The starting design is a 122-residue nanobody set against a GNAT-family acetyltransferase from Neisseriaceae. All structures and binding effects described here come from computation rather than measurement.

Target sequence: MPFMNITPLRPEHVEPLARALYLQWHDFAPWSSMDKIRAYYAECLNGENLPLAFAAVGKDGALLGSAALKRHDMEEFPQYEYWLGDVFVLPEHRGTGVGGLLIGHCLAAARQMRLPKLYLYTPDVQSVYEKYGWREIATCRHNGETVSVMELVLEGDGQSG

Starting nanobody: QVQLQESGGGLVQAGGSLRLSCAAAGRTSSINDMGWFRQAPGKEREFVGTMFLKTGSTYYADSVKGRFIISRDNAKNTVYLQMNSLKPEDTAVYYCAAESGPSGSSLQRIYWGQGTQVTVSS

In silico complex, binder last:
């Protein structure tokens, strides 16, 4: 297991993240242009408002992956405000636990921000998220795939809302 | 779920070539990339390269760039690793890996094959 930390996304992470996302996903509208990706992650750097992005960083500062807390990730569900999304691990770092650390950090951040609930969607890894307490609440077609929309309730830990 | 089966491993002299295949079965429509990792005795598993199936782009570890080429047969859900100019340090068990998940949203699941031995003799 390589040595790693999770930090807020920093300016030096934006270009390697954008290149990796574009290489894999440029047929998907959000990742279809280097300039769009750069602009999106530049907004994640402000530190005050969603979207907020986090980076997994190895020794010597190398980017390993990223995840984000964001608003309104699916147009089909405008009533669901807060989402975990943009979970991405660079290909060479997959299978090393980076994704789980990013998810855990995002959950801690969401609780610290006192978000009442956190949503996500996934076509295939529902069981991963069920271990954290997410439950499937809907299915729909999204970007050519059938996905589960999942909900995690955070208010049960003593928050008021 | 996805099952992966590697083939094509064997013994080859340094400077030689070898081609590995990886066939995918099961829910293959959800696979975003297919590629290769390798593990030498006593070392950590290391990334070799991958092909992103939606875009056709390839991505390689520095140690193999220019020597290894990933290609695919779309009709057979199969990717290939053409290994050229082989060196003794390429000796390892090679694992096919496939990753599934939604476009840019949530964590991706990785599936592993059983591995195929490649031995490069001097």
């Amino acid at each position: 297991m390589p040595f790693m930390n999770i930090t807020p996304l920093r300016p030096e992470h934006v270009e390697p993240l954008a290149r990796a996302l574009y290489l894999q996903w440029h047929d998907f509208a959000p990742w279809s242009s280097m300039d769009k990706i750069r602009a999106y992650y530049a907004e994640c750097l402000n530190g005050e408002n969603l979207p907020l992005a986090f980076a997994a960083v190895g020794k010597d500062g190398a980017l390993l992956g990223s995840a984000a807390l964001k608003r309104h990730d699916m147009e089909e569900f405008p009533q669901y405000e807060y989402w975990l999304g943009d979970v991405f691990v660079l290909p060479e770092h997959r299978g090393t636990g980076v994704g789980g650390l990013l998810i855990g950090h995002c959950l801690a951040a969401a609780r610290q921000m006192r978000l009442p609930k956190l949503y996500l969607y996934t076509p295939d890894v529902q069981s991963v998220y069920e271990k954290y307490g997410w439950r499937e609440i809907a299915t729909c077609r999204h970007n050519g795939e059938t996905v589960s929309v999942m909900e995690l309730v955070l208010e049960g830990d003593g928050q008021s809302g | 779920q996805v099952q992966l089966q590697e083939s094509g491993g064997g013994l080859v002299q340094a400077g030689g070539s070898l081609r590995l295949s990886c066939a995918a079965a099961g829910r293959t429509s959800s696979i975003n990339d297919m590629g290769w990792f390798r593990q030498a005795p006593g070392k950590e598993r290391e990334f070799v390269g991958t092909m992103f199936l939606k875009t056709g782009s390839t991505y390689y570890a520095d140690s193999v760039k220019g020597r290894f080429i990933i290609s695919r047969d779309n009709a057979k859900n199969t990717v290939y690793l053409q290994m050229n100019s082989l060196k003794p340090e390429d000796t390892a068990v090679y694992y096919c890996a496939a990753e599934s998940g939604p476009s840019g949203s949530s964590l991706q699941r990785i599936y592993w094959g059983q591995g195929t031995q490649v031995t490069v003799s001097s």

Both chains are numbered sequentially, without an antibody numbering scheme. The nanobody's CDR2 and nearby framework rest on target residues Leu23 to His26, Pro91 and Glu92, while its Asp33 and Glu99 form salt bridges with the target's Arg94. CDR3 runs from the target's Trp25 and Phe28, past Asp86 and Tyr121, to Ile103 and Tyr129. Each new design is compared with the best so far, called the reference.

The first design carries T55V and L107V and is a better predicted binder, so it becomes the reference. In CDR2, Val55 gives up threonine's hydrogen bond to the backbone of target Leu23 but lies against His26 and Asp27. In CDR3, Val107 keeps the target's Tyr129 while losing Gly99 and Ile103. These mostly lost contacts do not explain the gain, and neither replacement can be credited alone.

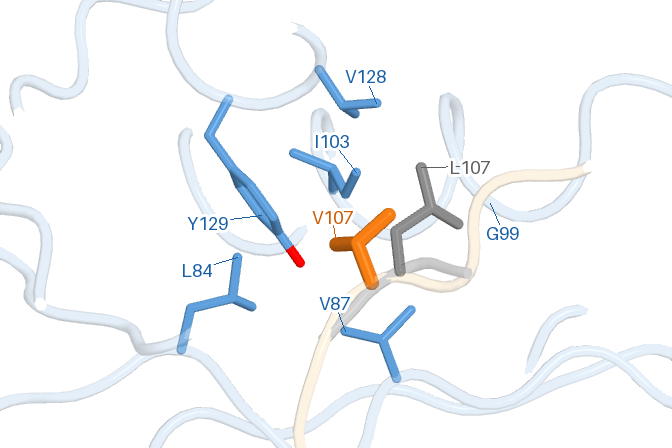
L107V beside target Val87, Ile103 and Tyr129, with the old side chain gray, the new one orange and target residues blue. Dashes in these pictures mark polar contacts in a single prediction; the description keeps to bonds found in a majority of the models.

With N32M, G104H and V107Y, the modelled interaction is about as strong as before. Met32 meets target Trp25, as asparagine did. His104 reaches the target's Phe28, Trp31 and Tyr121, and Tyr107 spreads over its Gly99, Ile103, Val128 and Tyr129. Neighbouring CDR3 residues lose contacts, possibly offsetting these additions. The reference stays.

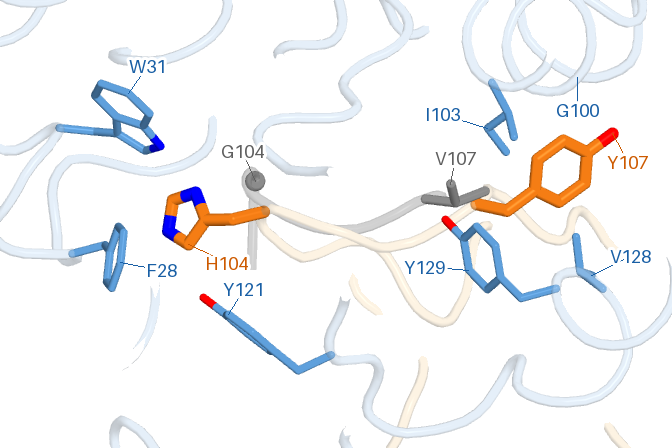
V107Y and G104H with target Phe28, Trp31, Ile103, Tyr121 and Tyr129.

A design combining S57Y and S105L is predicted to bind far worse. In the reference, Ser57 only grazes target Leu23, and Ser105 hydrogen-bonds to the target's Tyr121 and the backbone of Asp86. The variant cannot be placed reliably on the target, so crowding by either larger side chain is only a guess.

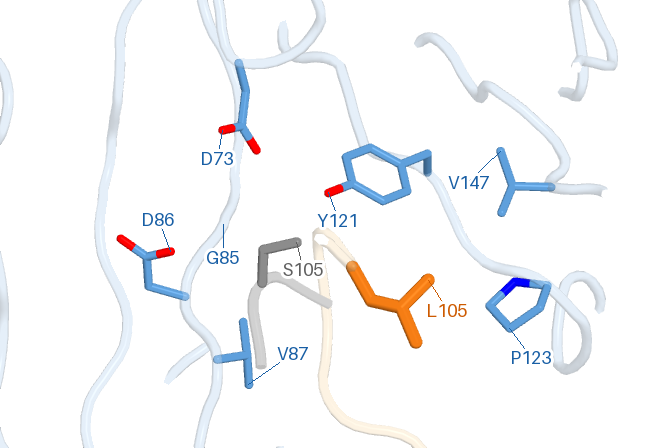
S105L near target Asp86, Val87, Tyr121 and Pro123.

The single replacement S103P makes the modelled interaction stronger and is carried forward. Serine at this CDR3 position touched target Phe28, whereas proline contacts Trp25, Phe28 and Trp31. Its nonpolar ring probably suits this aromatic cluster, and its restricted backbone may steady the loop.

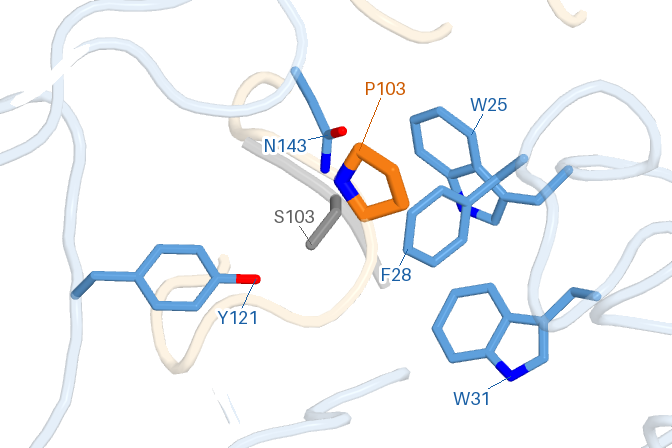
S103P among target Trp25, Phe28 and Trp31.

Together, N32Y, F52L and I110G give a far poorer predicted binder. The original residues lie against the target: Asn32 on Trp25, Phe52 on Leu23, Gln24 and Pro91, and Ile110 on Arg94. No dependable binding arrangement emerges for the variant, and the loss cannot be assigned to one position.

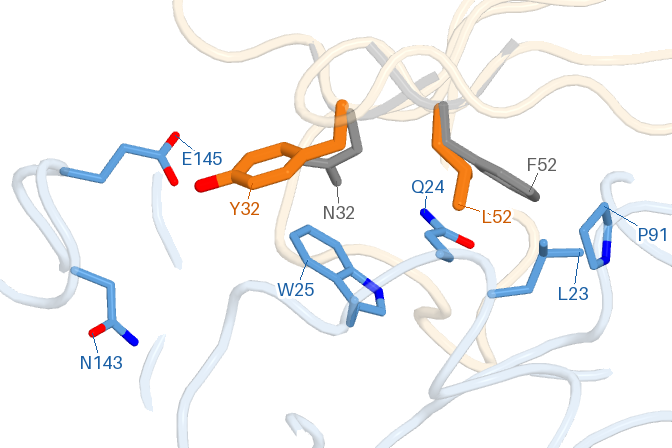
F52L and N32Y, laid onto the earlier design's pose, near target Leu23, Gln24, Trp25 and Pro91.

The design with D33G and E99S is predicted to bind worse. Both of the nanobody's salt bridges to target Arg94 disappear, along with the hydrogen bond from Asp33 to target Gln24. Leaving that arginine without an acidic partner is a likely cost, though the pair does not show which acid matters more.

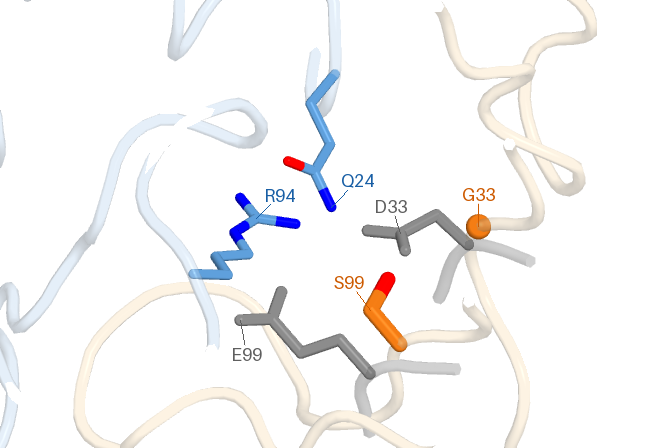
E99S and D33G beside target Gln24 and Arg94.

G104Y on its own weakens the modelled interaction. Tyrosine reaches the target's Phe28, Tyr121, His142 and Asn143 and hydrogen-bonds to Glu145. However, glycine's backbone hydrogen bond to target Asp86 is lost, and the binder's Pro103 leaves Trp31. The added surface apparently does not repay a shift in how the loop sits.

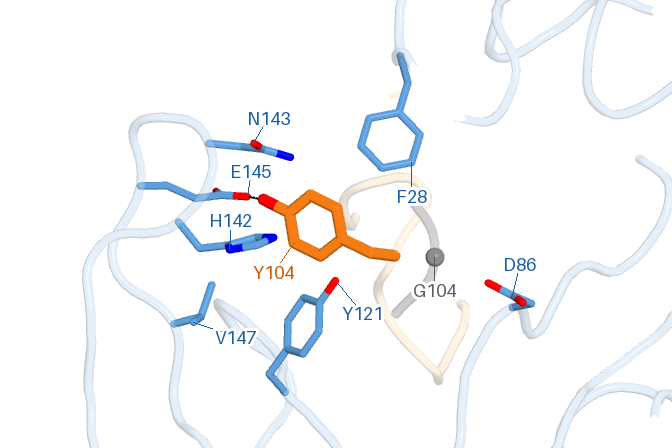
G104Y with target Phe28, Asp86, Tyr121, His142 and Glu145.

Made alone, S105L yields a poorer predicted binder. Leucine preserves serine's backbone hydrogen bond to target Val87 and adds packing against Tyr121 and Pro123. The contacts offer no explanation for this decline.

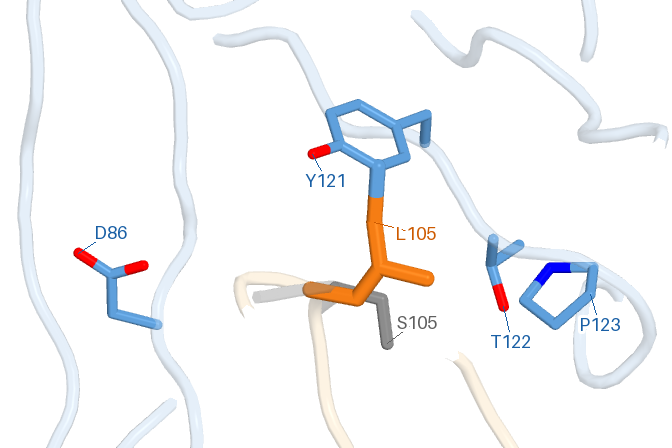
S105L beside target Asp86, Tyr121, Thr122 and Pro123.

When F52L, P103L and S106G are combined, the modelled interaction gets much weaker. Leu52 no longer reaches target Pro91, and Leu103 misses target Trp31. Gly106 loses serine's contact with target Leu120 and its hydrogen bonds to Tyr121 and Tyr129. Both CDR2 and CDR3 give up contacts, so the cost may be shared.

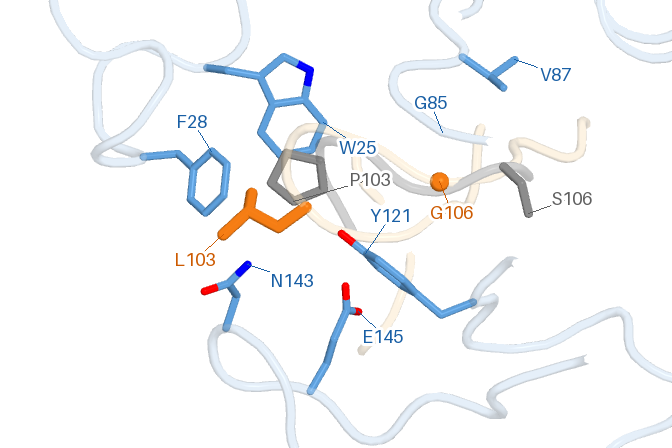
P103L and S106G near target Trp25, Phe28, Val87 and Tyr121.

The design carrying K54E, G104Y and V107T is predicted to bind far worse. Glu54 puts a negative charge near the target's Asp27, where lysine made only slight contact. Tyr104 again forfeits the bond to target Asp86, while Thr107 retains the target's Val125 and Tyr129. Charge repulsion plausibly adds to the penalty already seen for tyrosine.

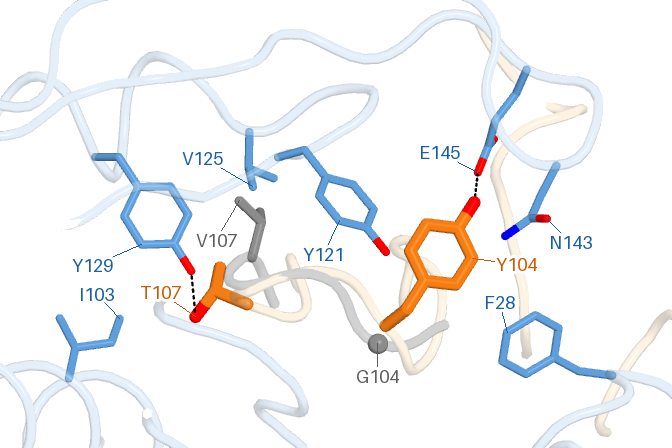
G104Y and V107T with target Phe28, Tyr121, Val125, Tyr129 and Glu145.

G104I with S106A makes a poorer predicted binder. Ile104 touches the target's Phe28 and Tyr121 but, like tyrosine, loses the bond to Asp86, and the binder's Pro103 again leaves Trp31. Ala106 gains contact with target Ile103 but drops serine's hydrogen bond to the backbone of Tyr121. Either loss could contribute.

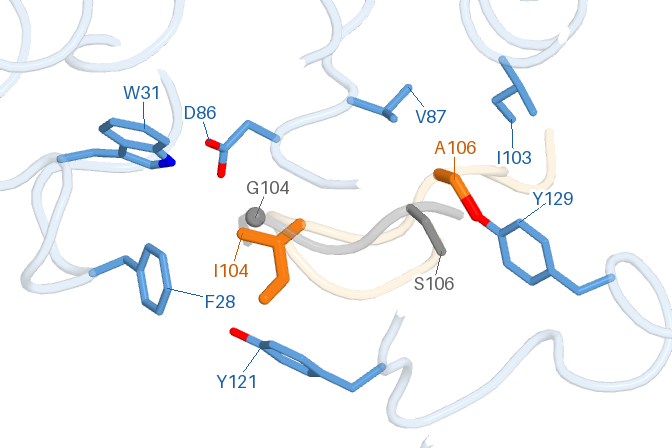
S106A and G104I with target Phe28, Trp31, Asp86, Tyr121 and Tyr129.

With V55S alone, the modelled interaction is far weaker. Valine lay against the target's His26 and Asp27, and with serine the model finds no convincing placement for the nanobody. Since the starting threonine also supported a complex, a branched side chain with some nonpolar surface seems to matter here.

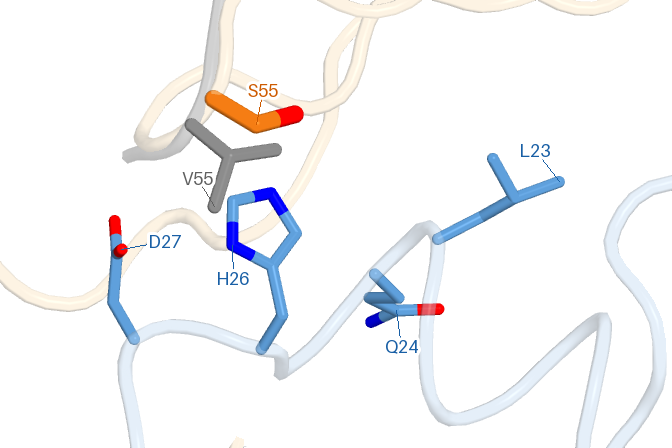
V55S near target Leu23, Gln24, His26 and Asp27.

The V107I design is predicted to bind about as well as the reference, which is kept. Isoleucine stays on target Tyr129 and trades Val125 for Val87, Gly99 and Ile103, while the binder's Ser106 loses its hydrogen bond to Tyr129. This largely nonpolar patch seems to accept a larger side chain without rewarding it.

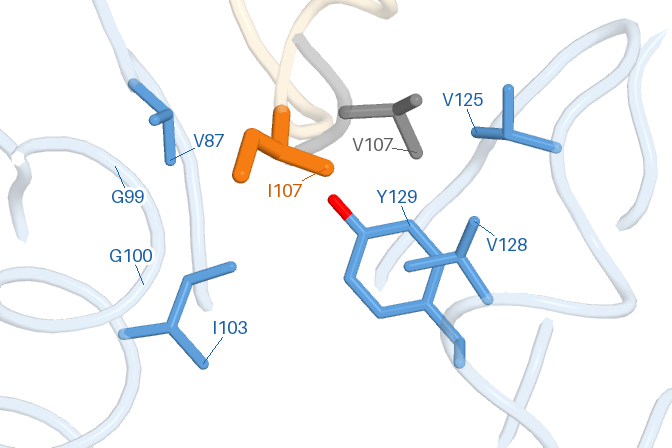
V107I among target Val87, Gly99, Ile103, Val125 and Tyr129.

Pairing F52H with P102R produces a much poorer predicted binder. Arg102 leaves target Pro123 for Trp25, Phe28 and a salt bridge with Glu145, while His52 loses target Pro91. Every design lacking Phe52 has fared much worse, which suggests that its large nonpolar ring matters, although it was never replaced alone.

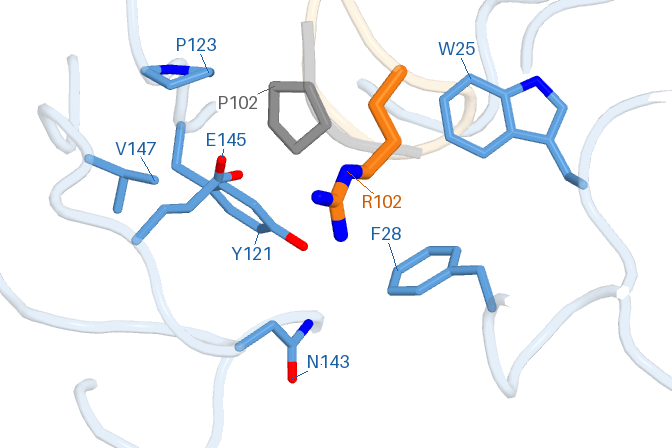
P102R with target Trp25, Phe28, Pro123 and Glu145.

P102G leaves the modelled interaction essentially unchanged, and the reference stands. Glycine only brushes the target's Pro123, on which proline rested. Some contacts vanish elsewhere, but the binder's Val107 gains target Val87 and its Arg109 hydrogen-bonds to target Ser127. The ring at position 102 appears dispensable.

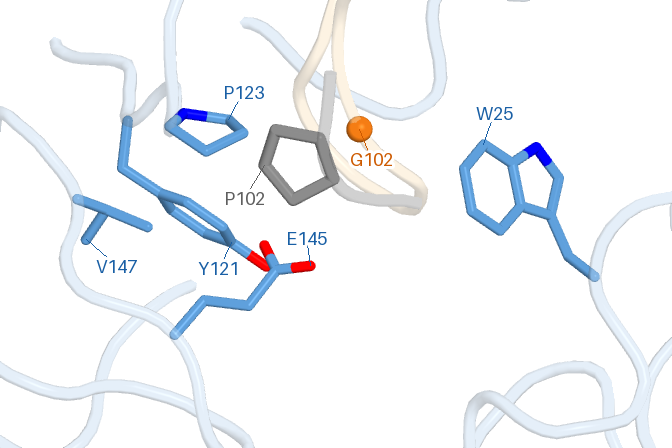
P102G near target Trp25, Tyr121 and Pro123.

The design with K54R, E99T and G104P is predicted to bind better and becomes the reference. Arg54 lies on the target's Trp25 and Phe28 and forms a salt bridge with Asp27. Thr99 gives up the salt bridge to target Arg94, which the binder's Asp33 still engages. Pro104 nestles among the target's Leu21, Trp25, Trp31, Asp86 and Phe88, and the backbone bond to Asp86 passes to the binder's Ser105. Proline may fill a hollow that tyrosine and isoleucine missed, but its share of the gain is not isolated.

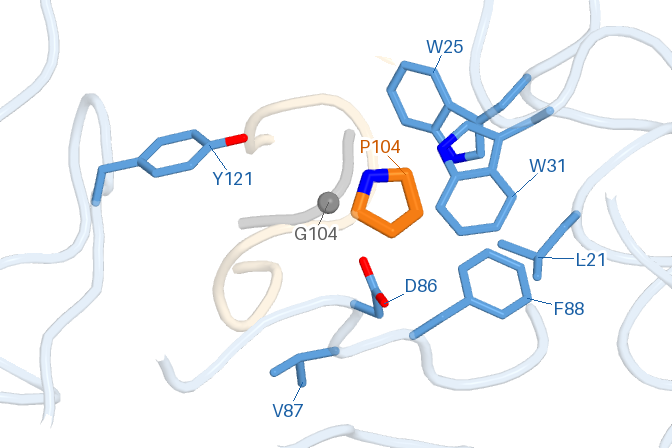
G104P among target Leu21, Trp25, Trp31, Asp86 and Phe88.

R54G makes the modelled interaction weaker and is not kept. Glycine loses both the salt bridge to target Asp27 and the packing on Trp25 and Phe28. Together with the glutamate design, this suggests that the site suits a long, positively charged side chain.

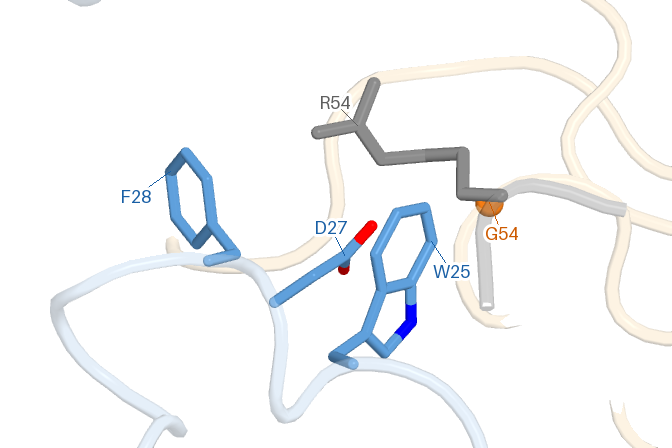
R54G beside target Trp25, Asp27 and Phe28.

The best design overall carries K54R, T55V, E99T, S103P, G104P and L107V. It is a far better predicted binder than the starting nanobody, and its interface is modelled with confidence.

Final nanobody: QVQLQESGGGLVQAGGSLRLSCAAAGRTSSINDMGWFRQAPGKEREFVGTMFLRVGSTYYADSVKGRFIISRDNAKNTVYLQMNSLKPEDTAVYYCAATSGPPPSSVQRIYWGQGTQVTVSS

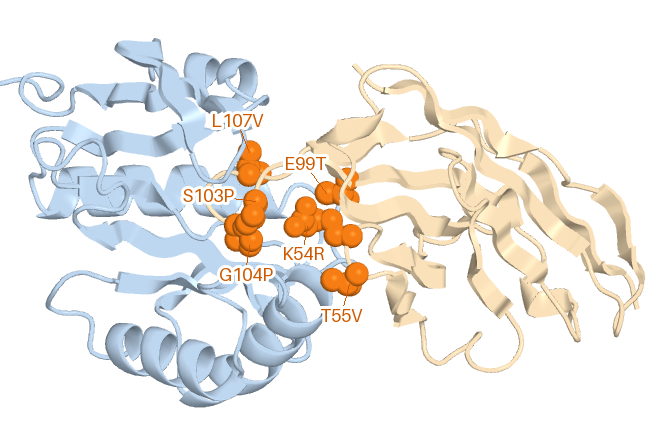
The final complex, with the target pale blue, the nanobody pale orange and side chains that differ from the start as orange spheres.

The predictions favor a binder that presents compact nonpolar rings to the target's aromatic cluster of Trp25, Phe28 and Trp31. Proline at binder position 103 has direct support, and proline at 104 is supported as part of a combination. In CDR2, they favor Arg54 opposite target Asp27, Val55 against target His26, and probably Phe52 across target Leu23 and Pro91. They also favor keeping an acid near target Arg94, where the binder's Asp33 appears sufficient. Serines at 105 and 106 supply hydrogen bonds to the target's Asp86 and Thr122, and valine or isoleucine serves at 107 against target Tyr129.

The predictions disfavor tyrosine at binder position 104, leucine at 105, serine at 55 and glycine at 54. On evidence from combined replacements, they also argue against an acid at 54, isoleucine at 104 and removing both acids that face target Arg94. Extra contacts from a larger side chain are no guarantee of stronger predicted binding to this target.